Designing a minibinder for Bacillus FliK

Exposed strands pose a double chemical problem: their backbones need hydrogen-bond partners, while the mixed polar and greasy side chains around them need matching neighbours. Such is this site on the Bacillus flagellar hook-length control protein FliK.

Target sequence: MAVGSNVTFNTNGPIIGTSLSHIAGTGNIIINTLGTYVAEFQLEASRENQFSFALNGTPIPGGRFGTGSPHSINQGTVAFTVTVVPSTLTLINNTSSAGTITLSNSDGGSLTTVSASISIFQVG

Starting binder, 74 residues: MTKEEHKKLVFDALDEMEEVYSKTKSKKMRKALLAAVERQRKMVRENLLPVGGVVIFFYYDQEKAGGPPKPKPN

Computed backbone of the complex, before any changes:
Amino acid sequence: MAVGSNVTFNTNGPIIGTSLSHIAGTGNIIINTLGTYVAEFQLEASRENQFSFALNGTPIPGGRFGTGSPHSINQGTVAFTVTVVPSTLTLINNTSSAGTITLSNSDGGSLTTVSASISIFQVG
Amino acid sequence: MTKEEHKKLVFDALDEMEEVYSKTKSKKMRKALLAAVERQRKMVRENLLPVGGVVIFFYYDQEKAGGPPKPKPN
Repeated sequence: MAVGSNVTFNTNGPIIGTSLSHIAGTGNIIINTLGTYVAEFQLEASRENQFSFALNGTPIPGGRFGTGSPHSINQGTVAFTVTVVPSTLTLINNTSSAGTITLSNSDGGSLTTVSASISIFQVG
Repeated sequence: MTKEEHKKLVFDALDEMEEVYSKTKSKKMRKALLAAVERQRKMVRENLLPVGGVVIFFYYDQEKAGGPPKPKPN
């Protein structure tokens, strides 16, 4: 993912309810229900990195997280309120000093089966 | 749907994700993912989700992306 680009996700896990959707292979989660949400990500990349949740293209306050070591786990949790629908949630490469970030699979070892994951829960 | 029915659906989803995450080959990533499942189970047990509230999981599976070939069995 280049700086400013979003992580794409090629696999859907369970979806409960009808107002959230994701098309596998895309980076967009579509939110069609007003409310308060908590989103969490885990990401393993080969370089130090900084990622942020963004709502409708705007980084969510408190939603930017970084790790300073190669092959480390970046993860974070943010709560946000959706006041207009449809809204789009993304996870973006937000000013990583290494520039373009590649999910870990490159160093001659076995690939991780899951190298990035997002979970979202409506809490209000 | 009842609160108990909704909670069951969410716990079943978390059980499914636990199985997916447990197959992750990176120990660091696997530990982080499984720890997240446990935090999420606590949230559900503590009734922090509204009845009918939405939950979604999505992830990047390196094997589905056509990554480097797996070592062949002996």

The binder lays one strand between target segments N10–I16 and S115–Q122, and two helices cover the adjoining surface. Every structure here is a computational estimate rather than a measurement, as is every gain, loss or neutral effect. Each trial mutates the running best and is compared with it, and only improvements carry forward. Residues belong to the binder unless identified as the target's.

1. What does A36S+K64D do? Result: predicted affinity decreases. In the second helix, S36 gains a hydrogen bond to target E40, but in the third, D64 gives up the lysine's contact with target T11. V10, T24 and M43 also lose packing. These losses may outweigh the new bond, though neither mutation can be blamed alone.

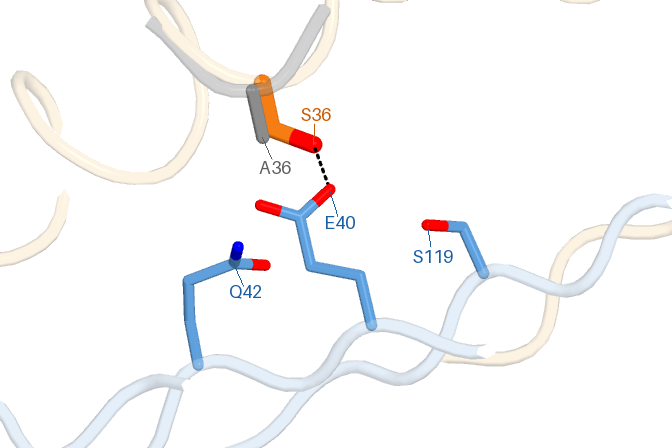
A36S near target E40, Q42 and S119, with the old side chain gray, the new one orange and target residues blue. Each close-up shows one of several predicted models, with close polar atoms joined by dashes; a bond that most other predictions lack is treated as absent in the text.

2. How does L14G, in the first helix, fare? Result: predicted affinity decreases sharply. The leucine only grazes target F121, yet with glycine there, Q40, V55 and F57 each lose a target contact. Glycine favors helices poorly and offers no side chain, so it may undermine the fold supporting the interface.

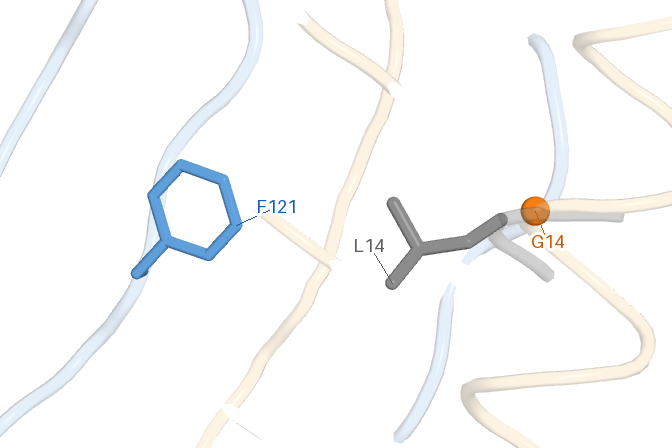
L14G beside target F121.

3. What follows from V20Y+F58L? Result: predicted affinity holds steady. Y20 rests against target V114, which valine hardly reaches. On the strand, L58 keeps target F9, H22 and I29, trading packing against I118 and I120 for N12 and a backbone hydrogen bond to S117.

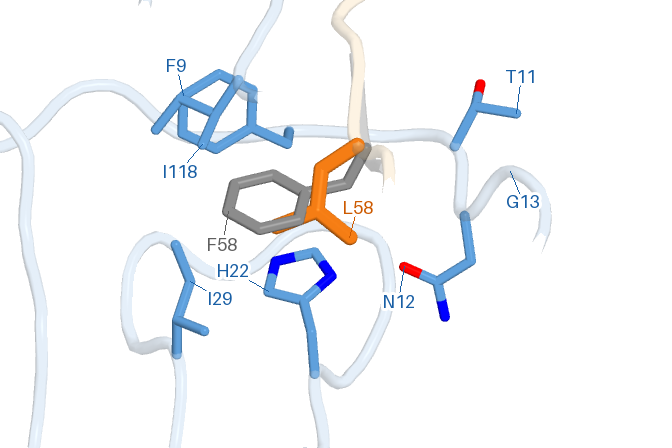
F58L among target F9, N12, H22, I29 and I118.

4. Does K28R, in the second helix, matter? Result: it is expected to make little difference. Arginine retains lysine's contacts with target H71 and I73 and adds a salt bridge to target E44. The cost of taking both charges away from water may offset their attraction.

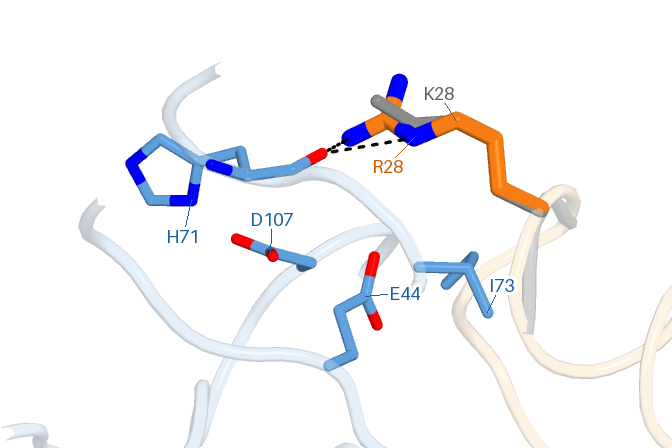
K28R with target E44, H71 and I73.

5. What about K23T, in the first helix? Result: predicted affinity is essentially unchanged. Neither side chain makes a lasting target contact, which probably explains the indifference.

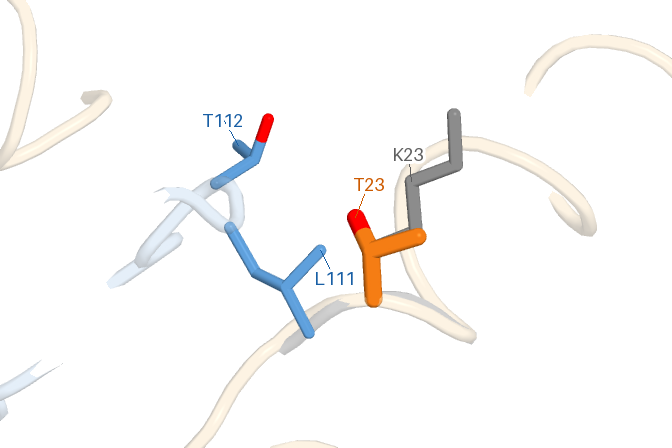
K23T with target L111 and T112.

6. What happens with F58I? Result: predicted affinity increases, and this becomes the running best. Isoleucine keeps the packing against target F9, H22, I29 and I118, loses I120 and adds a backbone hydrogen bond to S117. Leucine also makes that bond in trial 3, so it is unlikely to be the whole explanation. A compact side chain with a preference for strands may simply fit more comfortably than the ring.

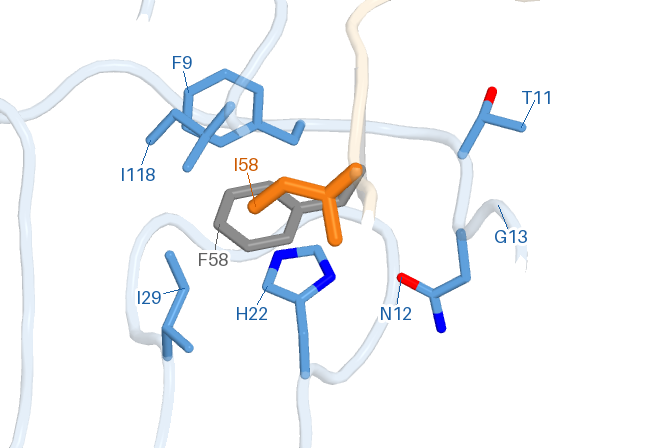
F58I among target F9, H22, I29 and I118.

7. How does the loop pair V54G+P71V compare? Result: it is expected to help, and both mutations join F58I in the running best. G54 sheds valine's packing against target G17, L20 and Q122 but preserves the backbone bonds to Q122. Position 71 has no lasting target contact before or after. The contacts do not explain the gain; glycine might ease the turn into the strand, but neither mutation is tested alone.

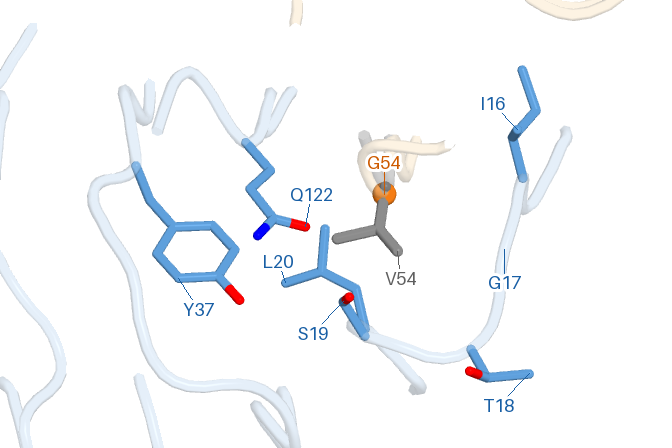
V54G near target G17, L20 and Q122.

8. What is the effect of F57L, on the strand? Result: predicted affinity stays level. Leucine loses target F121 but maintains packing against P14 and S119 and backbone bonds to G13 and P14. A ring appears optional here.

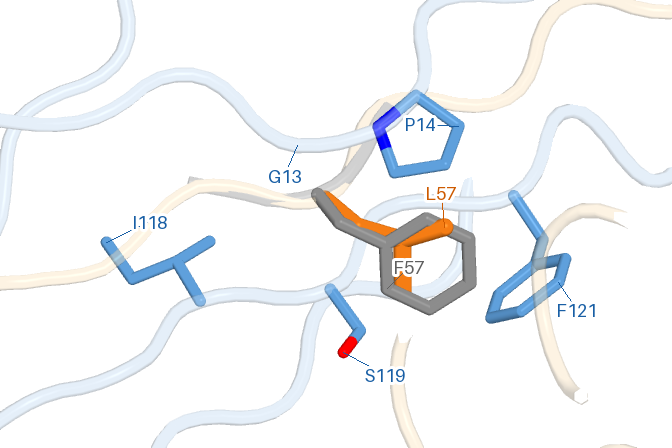
F57L with target G13, P14, S119 and F121.

9. Where does E16F+Y59N lead? Result: it is expected to hurt greatly. Helix position 16 touches target P14 either way. On the strand, N59 keeps its backbone bonds but exchanges tyrosine's packing against target T11, V114 and S117 for T112 alone, while I58, Q62 and K64 lose contacts too. Removing the broad ring is a plausible cause, although E16F may contribute.

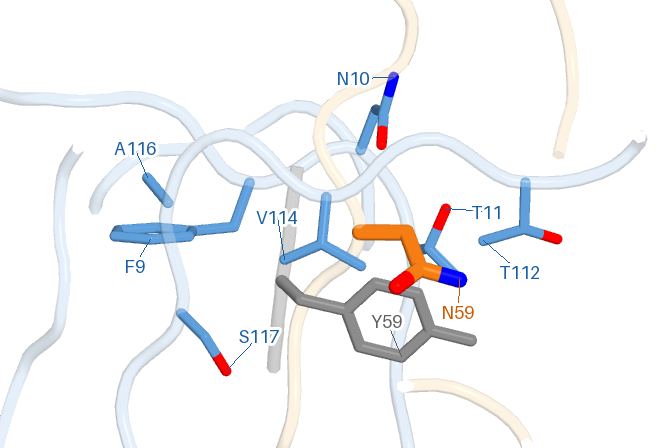
Y59N with target T11, T112, V114 and S117.

10. And Y60V, next along the strand? Result: no clear change in affinity is predicted. Valine preserves the backbone pairing and contact with target L103, and packs against target F9 and A116 instead of N10. The exchange seems even.

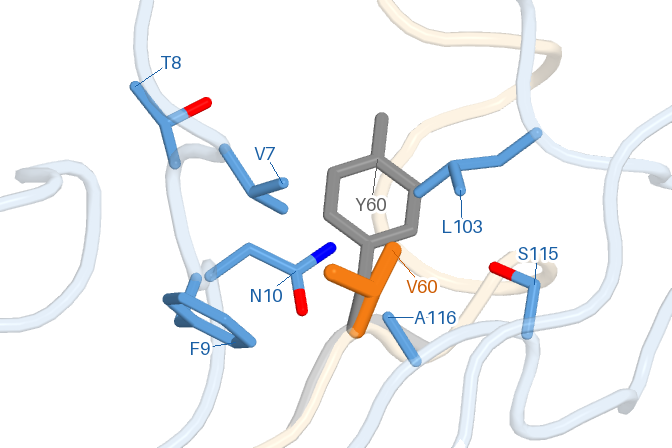
Y60V among target F9, N10, L103 and A116.

11. What does D61L do at the strand's end? Result: the expected effect is neutral. Leucine keeps the backbone bond to target N10 and adds packing against T112 and V114, while binder K64 loses its hydrogen bond to target T11. Extra nonpolar contact need not yield a net gain.

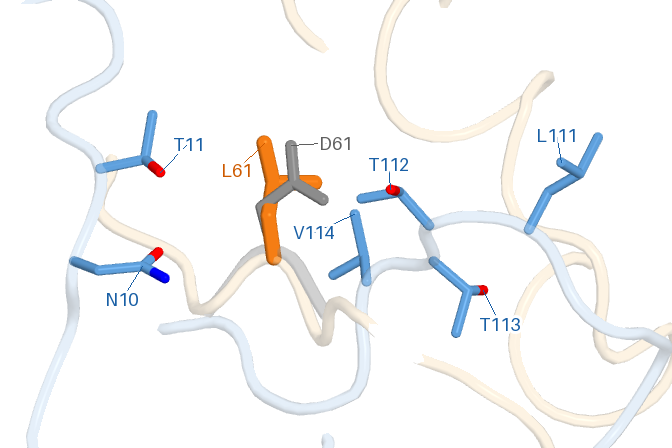
D61L near target N10, T112 and V114.

12. Does K25N alter the picture? Result: predicted affinity is much the same. This loop residue switches from target D107 to target T112, suggesting that neither contact is decisive.

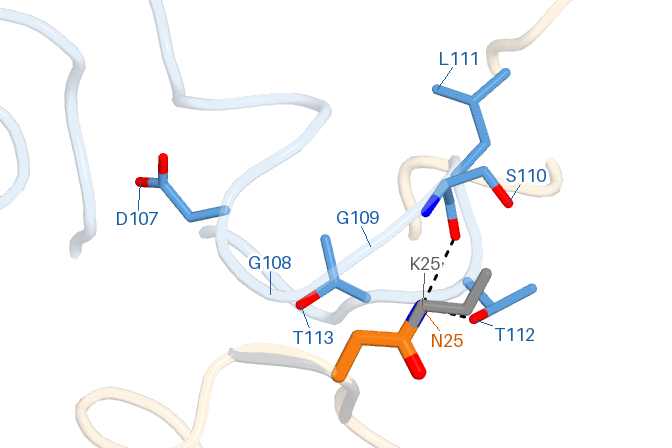
K25N with target D107 and T112.

13. How does K28Y fare? Result: it is expected neither to help nor to hurt. Tyrosine forfeits the hydrogen bond to the backbone of target H71 but still lies against target I73, the contact that lysine, arginine and tyrosine all share.

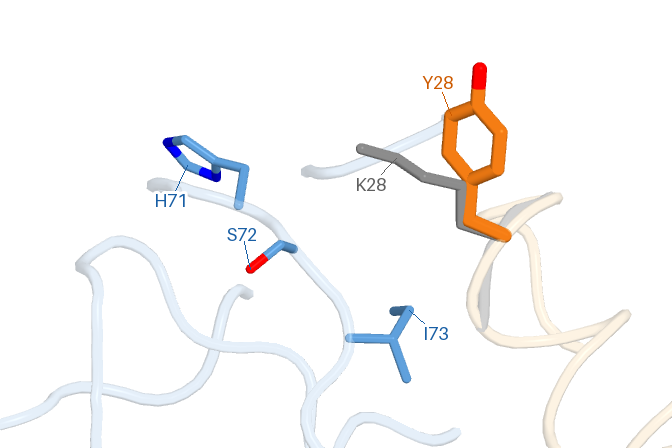
K28Y beside target H71, S72 and I73.

14. What comes of I56L+Y60F, both on the strand? Result: predicted affinity hardly moves. L56 meets the same target residues as isoleucine: I15, L20, S21 and I120. F60 likewise retains target N10 and L103, so the tyrosine hydroxyl looks dispensable.

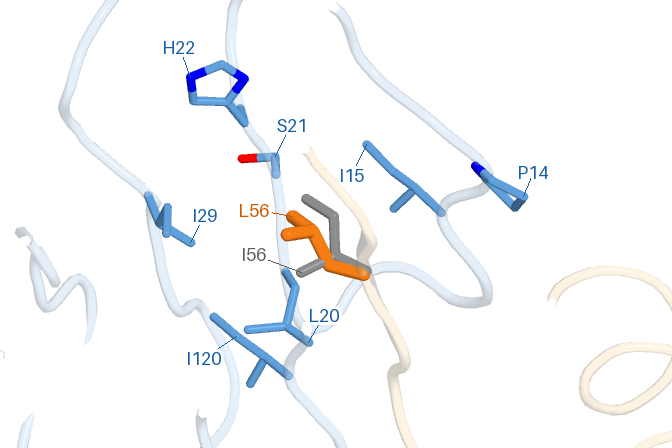
I56L among target I15, L20, S21 and I120.

15. What about the helix mutations L9Y+A32H? Result: predicted affinity remains similar. Y9 covers target I16 as leucine does, and H32 settles against target I73, which alanine only brushes. Both positions seem to have room for a ring.

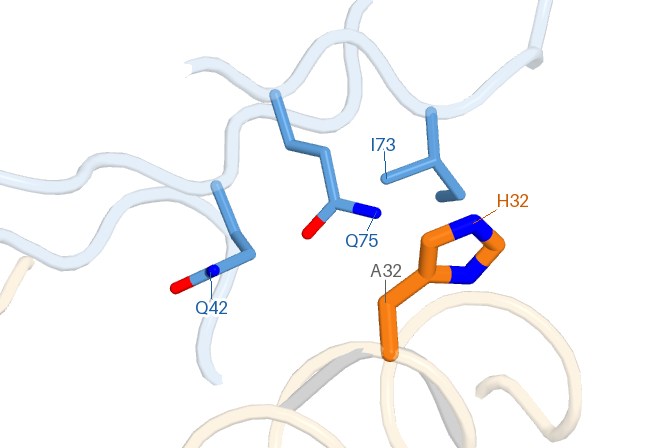
A32H near target Q42, I73 and Q75.

16. How does L9E+Y60F compare? Result: little effect is expected. Glutamate nearly abandons leucine's contact with target I16, while F60 again preserves tyrosine's contacts. Packing from position 9 therefore appears to matter little.

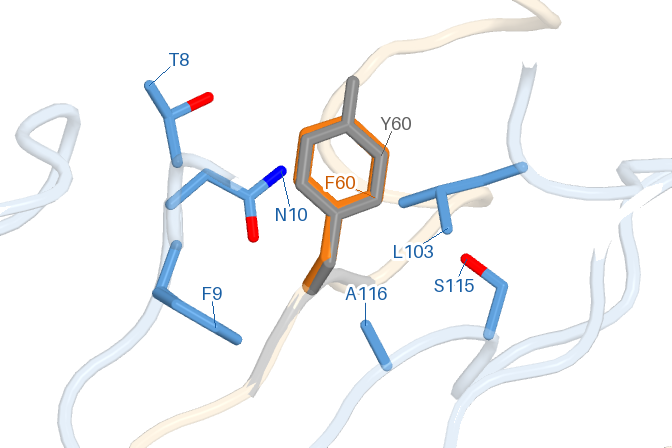
Y60F with target N10, L103, S115 and A116.

17. What happens with A36Q+I58H? Result: predicted affinity decreases steeply. The binder shifts, and Q36 reaches target E40 and S119. H58 leaves the pocket of target F9, H22, I29 and I118, its backbone now pairing with target S115 and A116 instead of I118. Binder M43 and L49 lose target F121. A polar ring may suit this largely greasy pocket poorly, but the larger residue at 36 could also drive the shift.

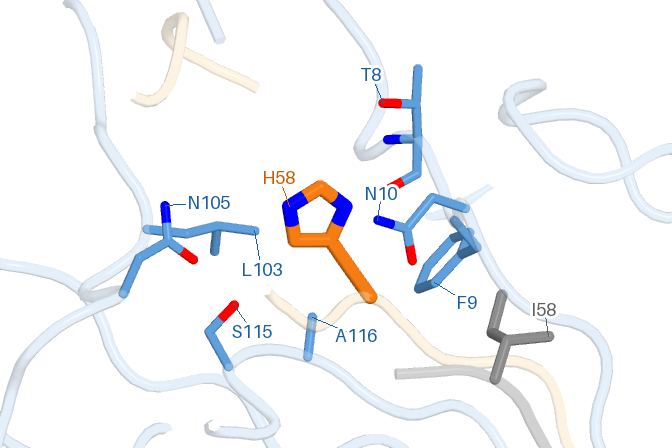
I58H near target T8, L103, S115 and A116, with the previous binder superimposed on the new pose.

18. What does I58A do? Result: predicted affinity is about the same. Alanine still touches target F9 and H22 and pairs with the I118 backbone, but loses packing against I29 and I118 and the bond to S117. New contacts from binder R39, I56 and F57 may compensate. Filling the pocket seems unnecessary.

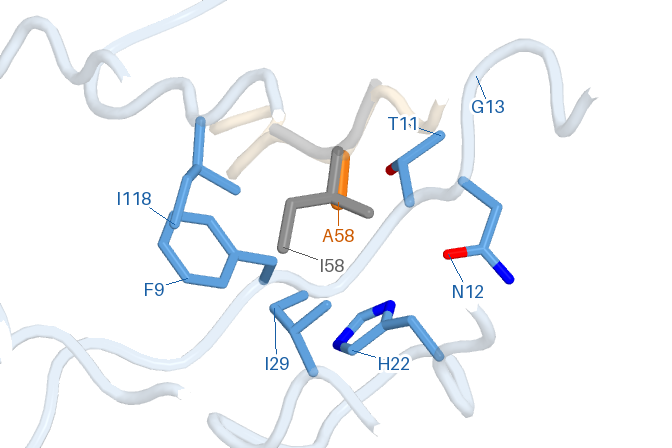
I58A among target F9, H22, I29 and I118.

The best design overall is that of trial 7, carrying V54G+F58I+P71V. Its predicted affinity is far above the start's, and its interface is modelled with confidence.

Final sequence: MTKEEHKKLVFDALDEMEEVYSKTKSKKMRKALLAAVERQRKMVRENLLPVGGGVIFIYYDQEKAGGPPKVKPN

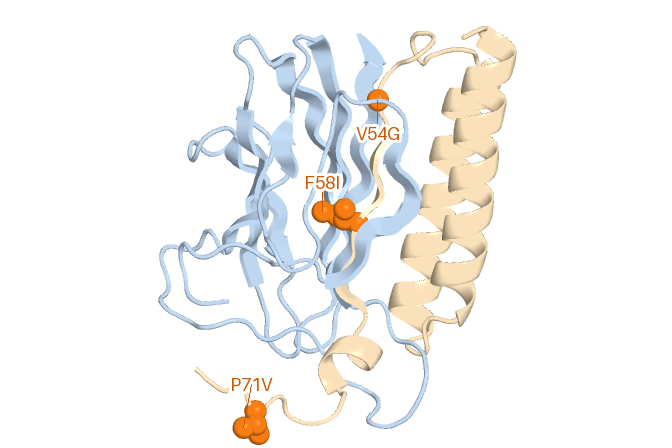
The final complex, with the target pale blue, the binder pale orange and side chains that differ from the start as orange spheres.

The predictions favor a binder whose residues 54–61 hydrogen-bond through their backbone to the target's strands. Position 58 does best with a compact nonpolar side chain, isoleucine or alanine. Tyrosine is worth keeping at 59, across target T11, V114 and S117, while 56, 57 and 60 accept the alternative hydrophobic residues tried. Glycine at 54 and valine at 71 are favored as a pair. From the second helix, M29 packs broadly around target Q42 and I73, R39 pairs with target E40, and Q40 bonds to target S119, though none of these is varied.

Positions 9, 23, 25, 28, 32 and 61 look tolerant. The predictions argue against glycine at helix position 14 and against E16F+Y59N, A36Q+I58H and A36S+K64D, with the caution that each pair is judged only as a whole.